# Designing a minibinder for a NUDIX hydrolase

The target is a NUDIX hydrolase from Microbacteriaceae.

Target sequence: MDADSETLIQRTSNAPWLPPGGTAEVIRRVTPPRPMSLVRVLLRRADTVFCVPRPESGRFDLPTAIASTDDPNGVRAVEDLADRITGTPDGLQFLGAVKNIVVSPADGYVWPTPHAYFGVWTLPTDPIVDGSWLALGSHSELRDRHWYPLVG

Starting binder: MTKRERLVRVAVEALRRYEGPEAARKLERRILRALRANPDLSDREVFKLIMRILGDFAPEGAGPSEVFAVLR

In silico complex, binder last:
């Protein structure tokens, strides 16, 4: 069995949040794919997950960081993020990603083509920063986050 | 209305559907501030600026199809 194969969780063809013809997928993998554009850490406590407000909108999301192009799997970015959120990168495990499929470069689309990944890692450690523990489940305010199918 | 006015309106409304009315108002303020700071941009350059700012609000959704349609 190929440990690096992608398992498709959800696909949205012609996603309205992507350039024309773009497809969004949610995938699971054992190891983080490239090119990684953004990383998130998932801290879970029973049926809740640790969230912080997005800087621009104020909406709650998992803690995030941008992965630079010299960090193509996002491992440095997620280790730095984990250290900032919990004080340690120990115990990070890759869970899966949102995958954008935009076949051709498009002016105004800032992410790599044909693929860009927005990865999620699990982390067993408690946070050392302020935030909120938000419920999962059918009435969760997190239900419309692109990564949500990974926790369902 | 002008093409650049349509670009702003469509981008703000796309974000409103996804991130709600408060995020959309913040996006609009940030776009309009950026346009005031850059008065000599072409319509194409305005489009690129709007799309970049949109990415700060919705990283995975940084390319709403309907904004591209205004450019045509």
């Amino acid at each position: 069995m190929d440990a690096d194969s992608e398992t498709l969780i959800q696909r949205t063809s012609n996603a309205p949040w992507l350039p024309p013809g773009g497809t969004a997928e949610v995938i699971r993998r054992v190891t983080p794919p490239r090119p990684m554009s953004l990383v998130r850490v998932l801290l879970r406590r029973a049926d809740t997950v640790f969230c912080v407000p997005r800087p621009e909108s104020g909406r709650f999301d998992l803690p995030t960081a941008i992965a630079s192009t010299d960090d193509p799997n996002g491992v440095r970015a997620v280790e730095d993020l984990a250290d900032r959120i919990t004080g340690t990168p120990d115990g990070l495990q890759f869970l899966g990603a949102v995958k954008n499929i935009v076949v051709s470069p498009a002016d105004g689309y800032v992410w790599p083509t044909p693929h860009a990944y927005f990865g999620v890692w699990t982390l067993p450690t408690d946070p050392i920063v302020d935030g909120s523990w938000l419920a999962l489940g059918s009435h969760s305010e997190l239900r419309d986050r692109h990564w949500y199918p990974l926790v369902g | 209305m002008t093409k650049r006015e349509r670009l702003v309106r469509v981008a703000v409304e796309a974000l409103r559907r996804y991130e709600g009315p408060e995020a959309a108002r913040k996006l609009e303020r940030r776009i309009l501030r950026a346009l005031r700071a850059n008065p000599d941009l072409s319509d194409r350059e305005v489009f690129k600026l709007i799309m970049r700012i949109l990415g700060d609000f919705a990283p995975e959704g940084a390319g709403p199809s309907e904004v591209f349609a205004v450019l045509r």

All structures and outcomes here are computed predictions, plausible but untested by experiment.

## The binder's third helix and the loop after it

What does F47Y+M51I do in the binder's third helix, where F47 rests on target D107 and M51 on target G108? The variant ranks lower than the starting design, which stays. Its placement on the target is uncertain, but an added hydroxyl or a branched side chain may fit poorly against this target loop.

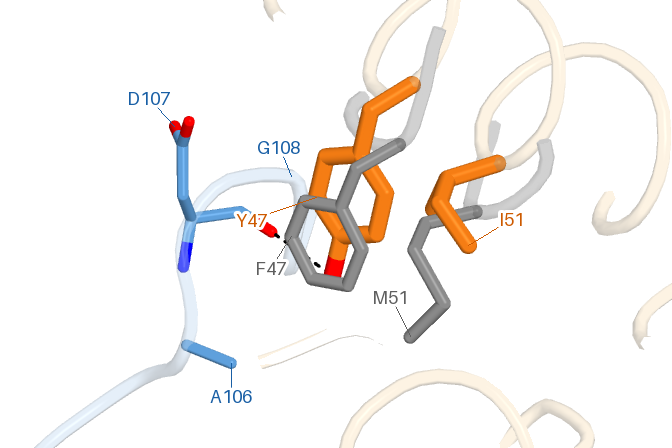
F47Y+M51I near target A106, D107 and G108, with old side chains gray, new ones orange and target residues blue. Dashes in these pictures mark polar contacts in a single prediction; the text goes by what most predictions agree on, which may be fewer bonds.

Can two charges be reversed with R44E+E60R? Binder R44 forms a salt bridge with target D107, while binder E60 pairs with target R40 and touches V98, N100, F118 and H146. The swaps are expected to hurt greatly. No reliable pose emerges, plausibly because each puts like charges where opposite ones met.

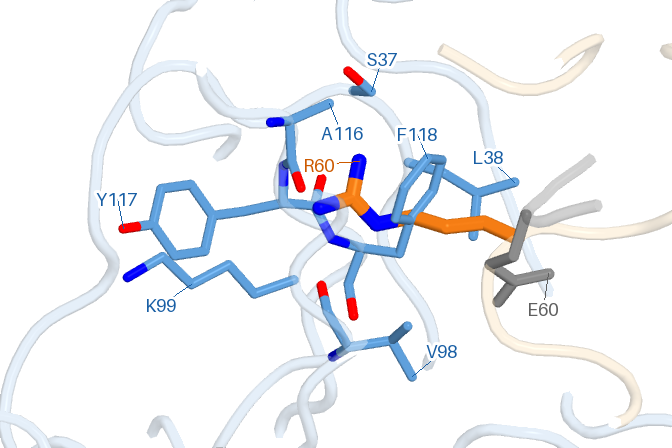
E60R, overlaid on the earlier pose, near target L38, V98 and F118.

How does G61V+E66Q fare, given that binder G61 only grazes target W17 and binder E66 has no lasting contact? It ranks far higher and becomes the best design so far. V61 packs on W17, probably burying part of its ring while stiffening the binder's loop, though Q66, still without a steady partner, may contribute. Elsewhere, binder E19 trades its salt bridge with target R59 for one with R145, and binder D56 no longer sits close to the like-charged target E56.

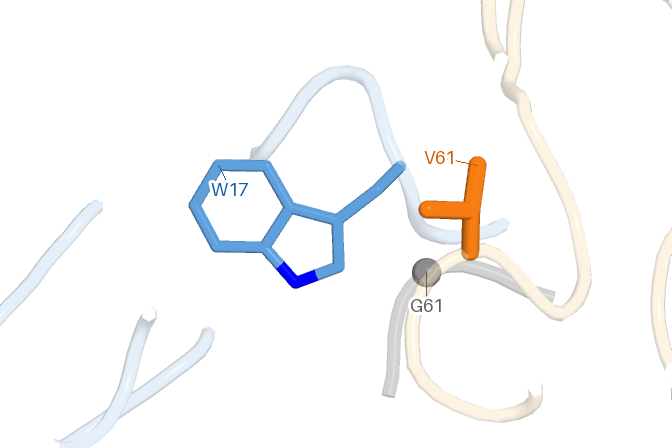
G61V beside target W17.

## The helices flanking the binder's loop

What follows from Y18Q+F68M? Binder Y18, in the first helix, now lies against target H146, and binder F68, in the fourth, covers target P19, P20 and A106. This variant is predicted to bind more tightly and takes over as the best design so far. Q18 hydrogen-bonds to H146, and M68 settles on target P20 and D107. A polar partner may suit the histidine, or flexible methionine may fit better than a ring; the trial cannot separate the two.

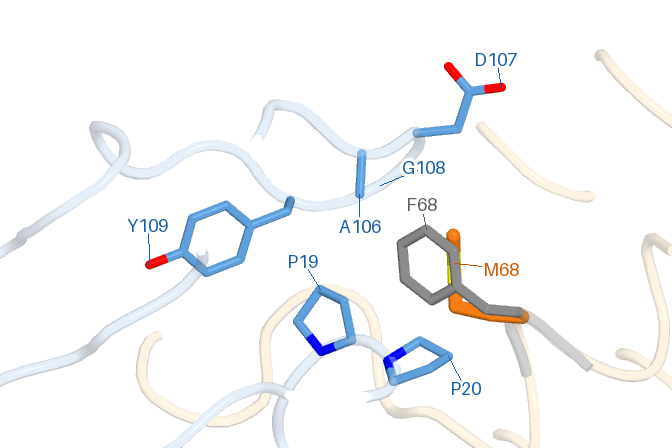
F68M among target P19, P20, A106 and D107.

## The binder's loop and the target's W17 region

Is there room for the tyrosines of F57Y+P64Y? Binder F57 touches target E56 and S57 and makes a backbone hydrogen bond to R54, while binder P64 leans on target W17. The pair ranks far lower and is dropped. With no dependable pose, one guess is that the loop needs proline's rigidity.

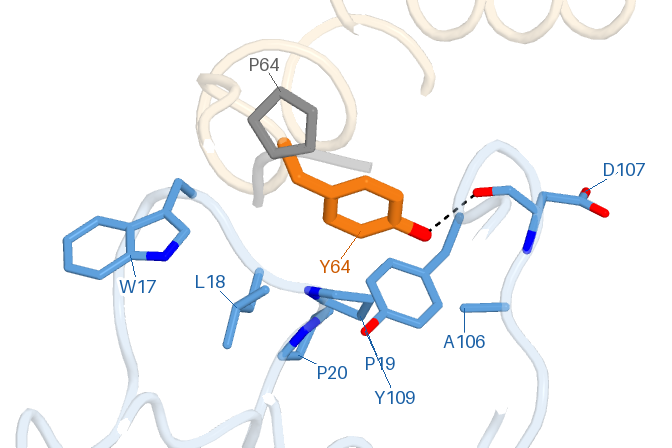
P64Y near target W17, L18, P19, P20 and D107.

What about R17Y+P59D? Binder R17 contacts target P16, and binder P59 sits on target L38 with a backbone hydrogen bond to W111. The change is predicted to destabilize the complex severely. The new contacts are unclear, but a charged aspartate seems a poor partner for a nonpolar leucine.

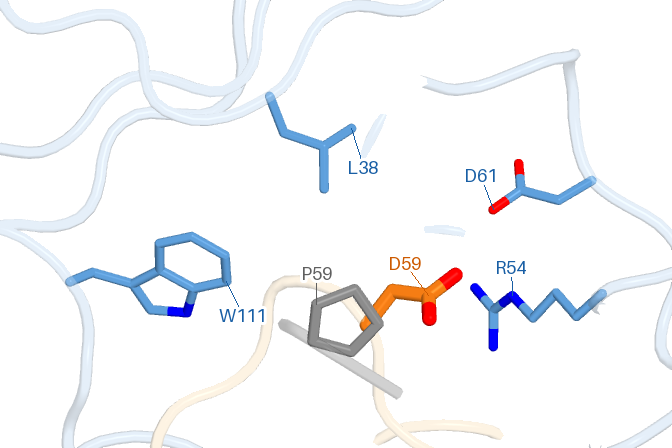
P59D among target L38, R54, D61 and W111.

Does R30K+A58P matter, when binder R30 pairs with target E56 and binder A58 just brushes target R54? It ranks far below the best design so far, and the binder cannot be placed reliably. Proline may distort the loop, or lysine may keep the charge without matching arginine's reach.

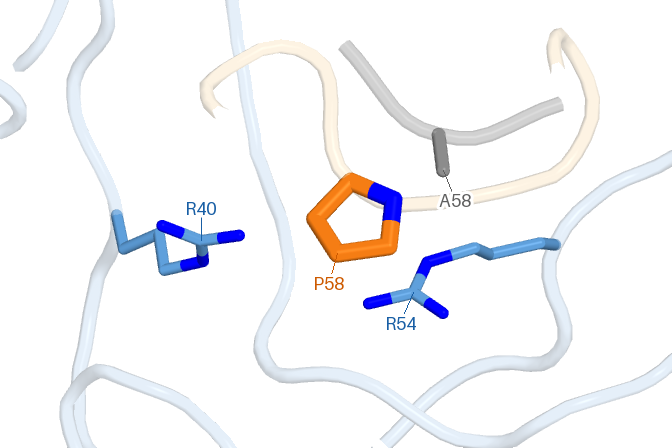
A58P near target R40 and R54.

Can the valine move along one position, as in V61G+A62V? Binder V61 packs on target W17, while binder A62 bonds to W17 backbone to backbone and touches target Y109. Predicted binding is much weaker, with no settled pose. Glycine gives up the side chain that met W17, and valine at 62 may crowd the backbone pairing.

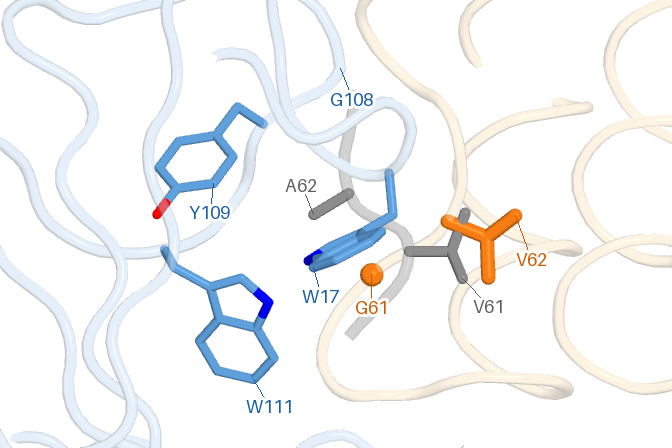
V61G+A62V, overlaid on the earlier pose, with target W17, G108, Y109 and W111.

What happens with M51I+P64Y, where binder M51 meets target G108 and binder P64 meets target W17? The combination is expected to hurt badly. I51 keeps its contact, and Y64 spreads over target W17 through P20, hydrogen-bonding to the backbones of P16 and D107. However, the binder shifts, and its Q18 and E19 lose their bonds to target H146 and R54, respectively. Accommodating the ring may cost more than it gains.

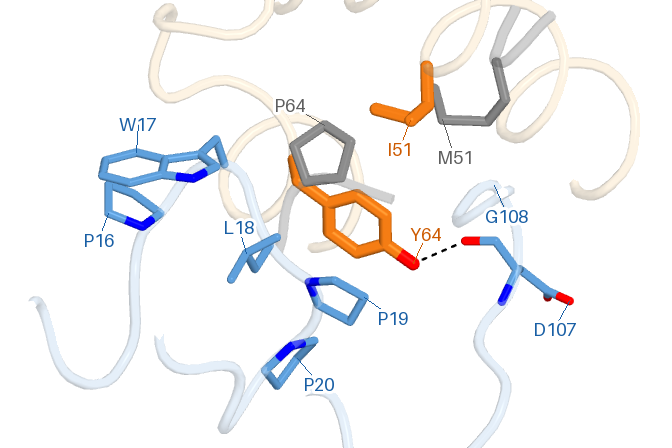
M51I+P64Y with target P16 through P20, D107 and G108.

How does E19A+P64Y compare? Binder P64 touches target W17, while binder E19 forms salt bridges with target R54 and R145 and hydrogen bonds with S57 and R59. The variant ranks far lower. Y64 again packs broadly, but A19 hardly reaches R59, the pose moves, and binder A62 loses target W17 and Y109. Removing the acid probably leaves the target's arginine cluster short of a partner.

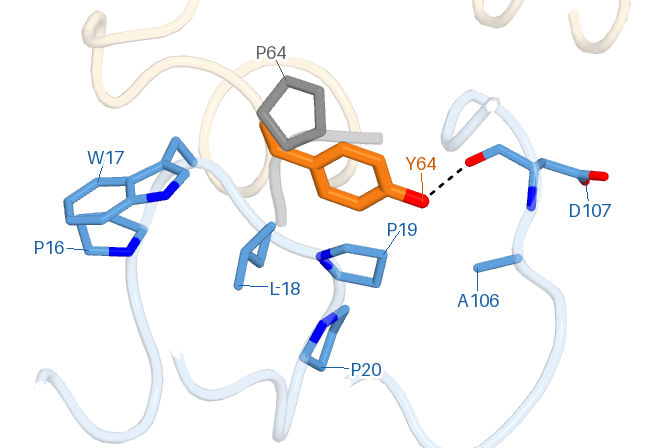
P64Y alongside target P16 through P20, A106 and D107.

What does P64V+M68R change, with binder P64 on target W17 and binder M68 on target P20 and D107? It is predicted to destabilize the complex greatly. Both positions keep those contacts, and R68 adds target A106 and a hydrogen bond to the D107 backbone. Yet binder A62 loses target W17 and Y109, and binder E60 leaves target F118, suggesting that the loop sits less snugly.

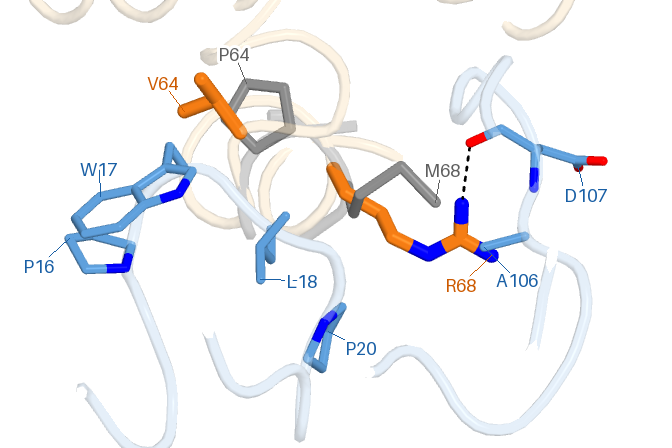
P64V+M68R near target W17, P20, A106 and D107.

## The target's loops around S57 and P20

How do the tyrosines of K26Y+F57Y suit the target's S57 loop? Binder K26 hydrogen-bonds to the S57 backbone, and binder F57 contacts target R54, E56 and S57. Much weaker binding is predicted. Y26 packs on S57 and bonds to the E56 backbone, while Y57 turns to target R59. Binder E19 exchanges its salt bridge with R54 for one with R59 and nears the acidic target D144, so disturbed charge pairing may be responsible.

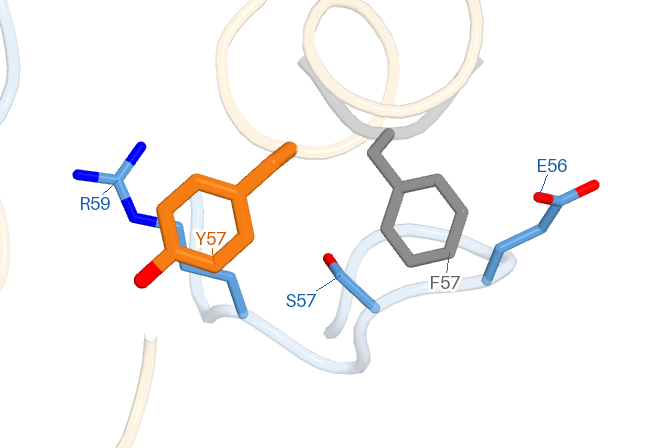
F57Y beside target E56, S57 and R59.

Where does R16E+P64N land, given that binder R16 has no steady partner and binder P64 rests on target W17? It ranks far lower and yields no trustworthy pose. Polar, flexible asparagine may replace proline poorly against the tryptophan, although the charge reversal could also matter.

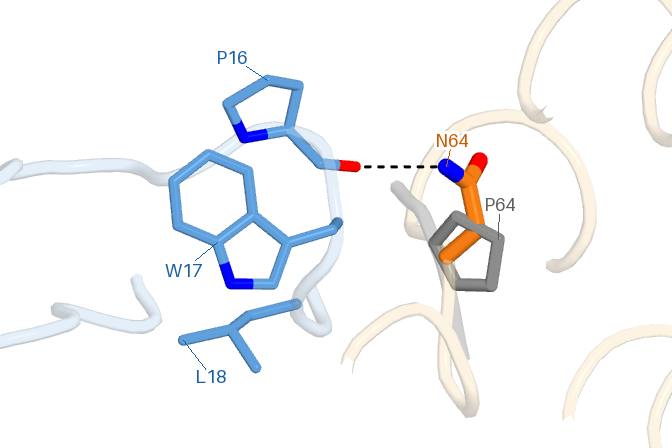
P64N next to target P16, W17 and L18.

Can nonpolar side chains serve in K26L+S65F? Binder K26 bonds to the backbone of target S57, and binder S65 touches target P20 while pairing its backbone with P16 and L18. The swaps are expected to hurt a great deal. The pose is unresolved, but leucine cannot make lysine's hydrogen bond, and phenylalanine may hold the backbones apart.

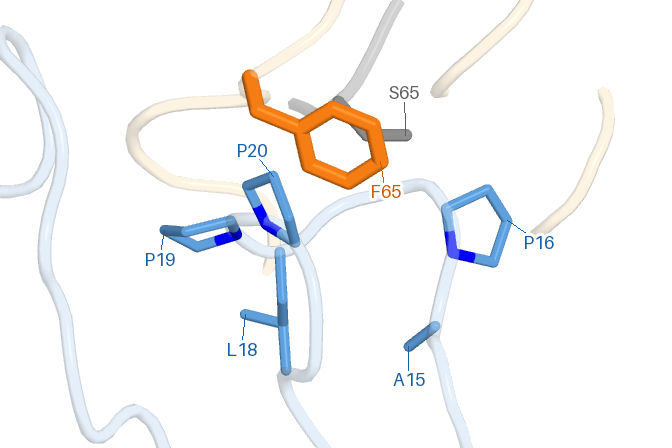
S65F near target P16, L18, P19 and P20.

What comes of M51L+A62V, where binder M51 lies on target G108 and binder A62 meets target W17 and Y109? The design ranks far lower, with no clear binding arrangement. Both swaps introduce branching, which may be awkward so close to the target's loops.

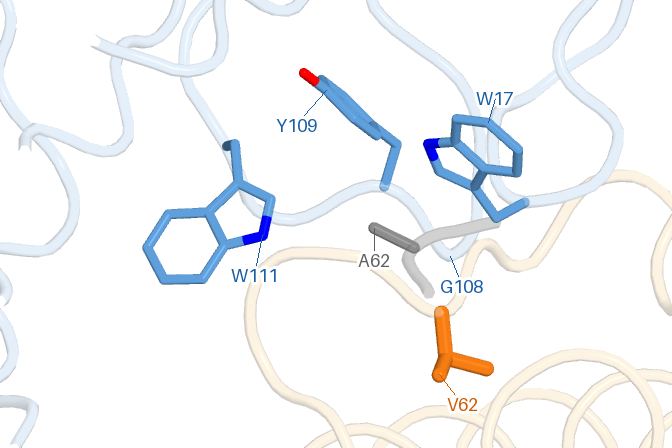
A62V, superposed on the earlier pose, near target W17, G108, Y109 and W111.

How does A62V+P64Y behave, when both old residues touch target W17 and A62 also meets target Y109? The variant is predicted to bind far more weakly. V62 only skims W17, and Y64 lies on target L18 through P20, D107 and G108. Binder Q18 and E19 also lose their bonds to target H146 and R145, respectively. The added bulk probably pries the loop away from W17.

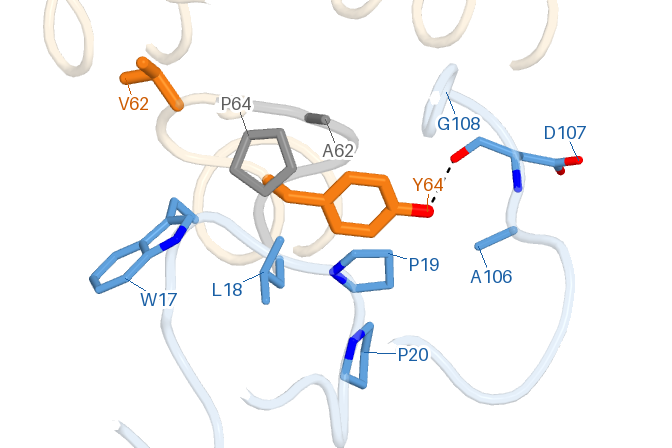
A62V+P64Y with target W17 through P20, D107 and G108.

## The binder's first helix and the target's H146

What do the methionines of Q18M+A62M offer? Binder Q18 hydrogen-bonds to target H146, and binder A62 engages target W17 and Y109. Together they are predicted to destabilize the complex strongly. M18 packs on W17 and H146, while M62 keeps alanine's contacts and adds target V110 and W111. The extra packing apparently cannot repay the polar losses: the H146 bond is gone, as are binder E19's links to target S57 and R145.

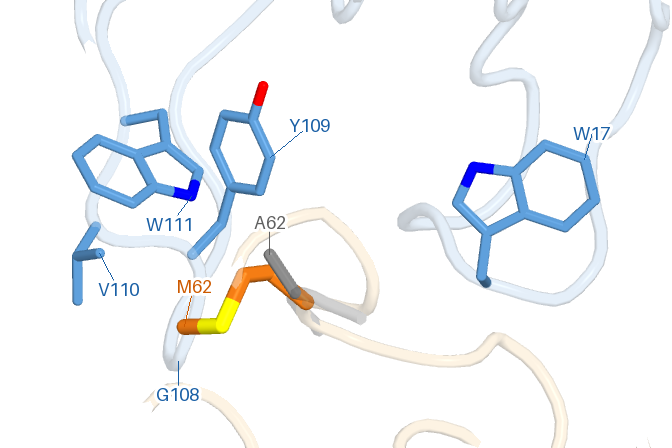
A62M among target W17, Y109, V110 and W111.

What is the effect of E19Y+S65W? Binder E19 engages target R54, S57, R59 and R145, and binder S65 meets target P16, L18 and P20. The pair ranks far lower. Y19 touches target D144 and hydrogen-bonds to H146 but forms no salt bridge, while W65 retains only P20. Losing the charge pairing, the backbone pairing or both is the likely cause.

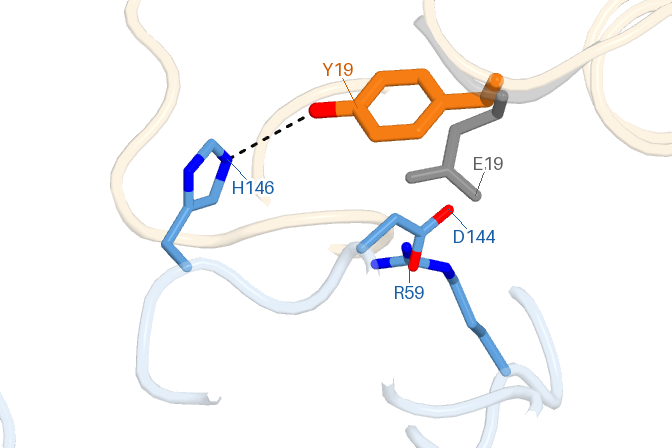
E19Y, with the old binder overlaid on the new pose, near target R59, D144 and H146.

## The whole interface

The overall best design carries G61V+E66Q and Y18Q+F68M. It ranks far higher than the start, and its interface is predicted with confidence.

Final binder: MTKRERLVRVAVEALRRQEGPEAARKLERRILRALRANPDLSDREVFKLIMRILGDFAPEVAGPSQVMAVLR

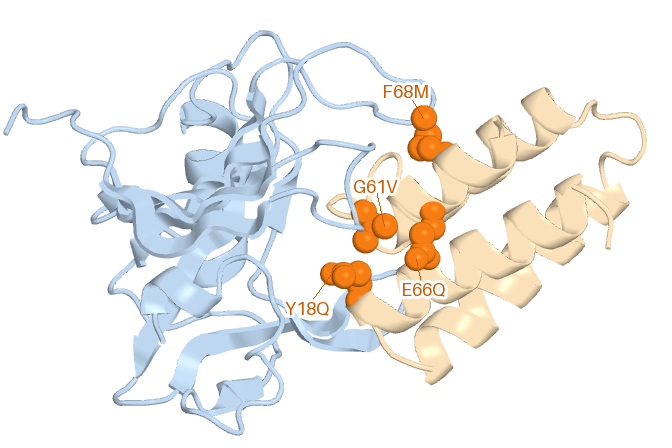
The final complex, with the target pale blue, the binder pale orange and side chains that differ from the start as orange spheres.

Because every trial pairs two swaps, preferences at single positions are inferences. The predictions favor a compact binder loop fitted around target W17, with nonpolar V61 and P64 against the tryptophan and small A62 and S65 allowing backbone hydrogen bonds. Nearby, binder P59 covers target L38, and the binder's flexible M51 and M68 lie along the target's D107 and G108.

They also favor matched polar partners: acids at binder 19 and 60 for the target's arginines, arginines at binder 30 and 44 for target E56 and D107, and hydrogen bonds from binder Q18 and K26 to target H146 and S57.

The predictions argue against reversing the charges at binder 44 and 60, replacing the loop's prolines, or enlarging 62 and 65. A bigger side chain can touch more of this target and still rank far lower, apparently because it disturbs the backbone pairing or the salt bridges of binder E19.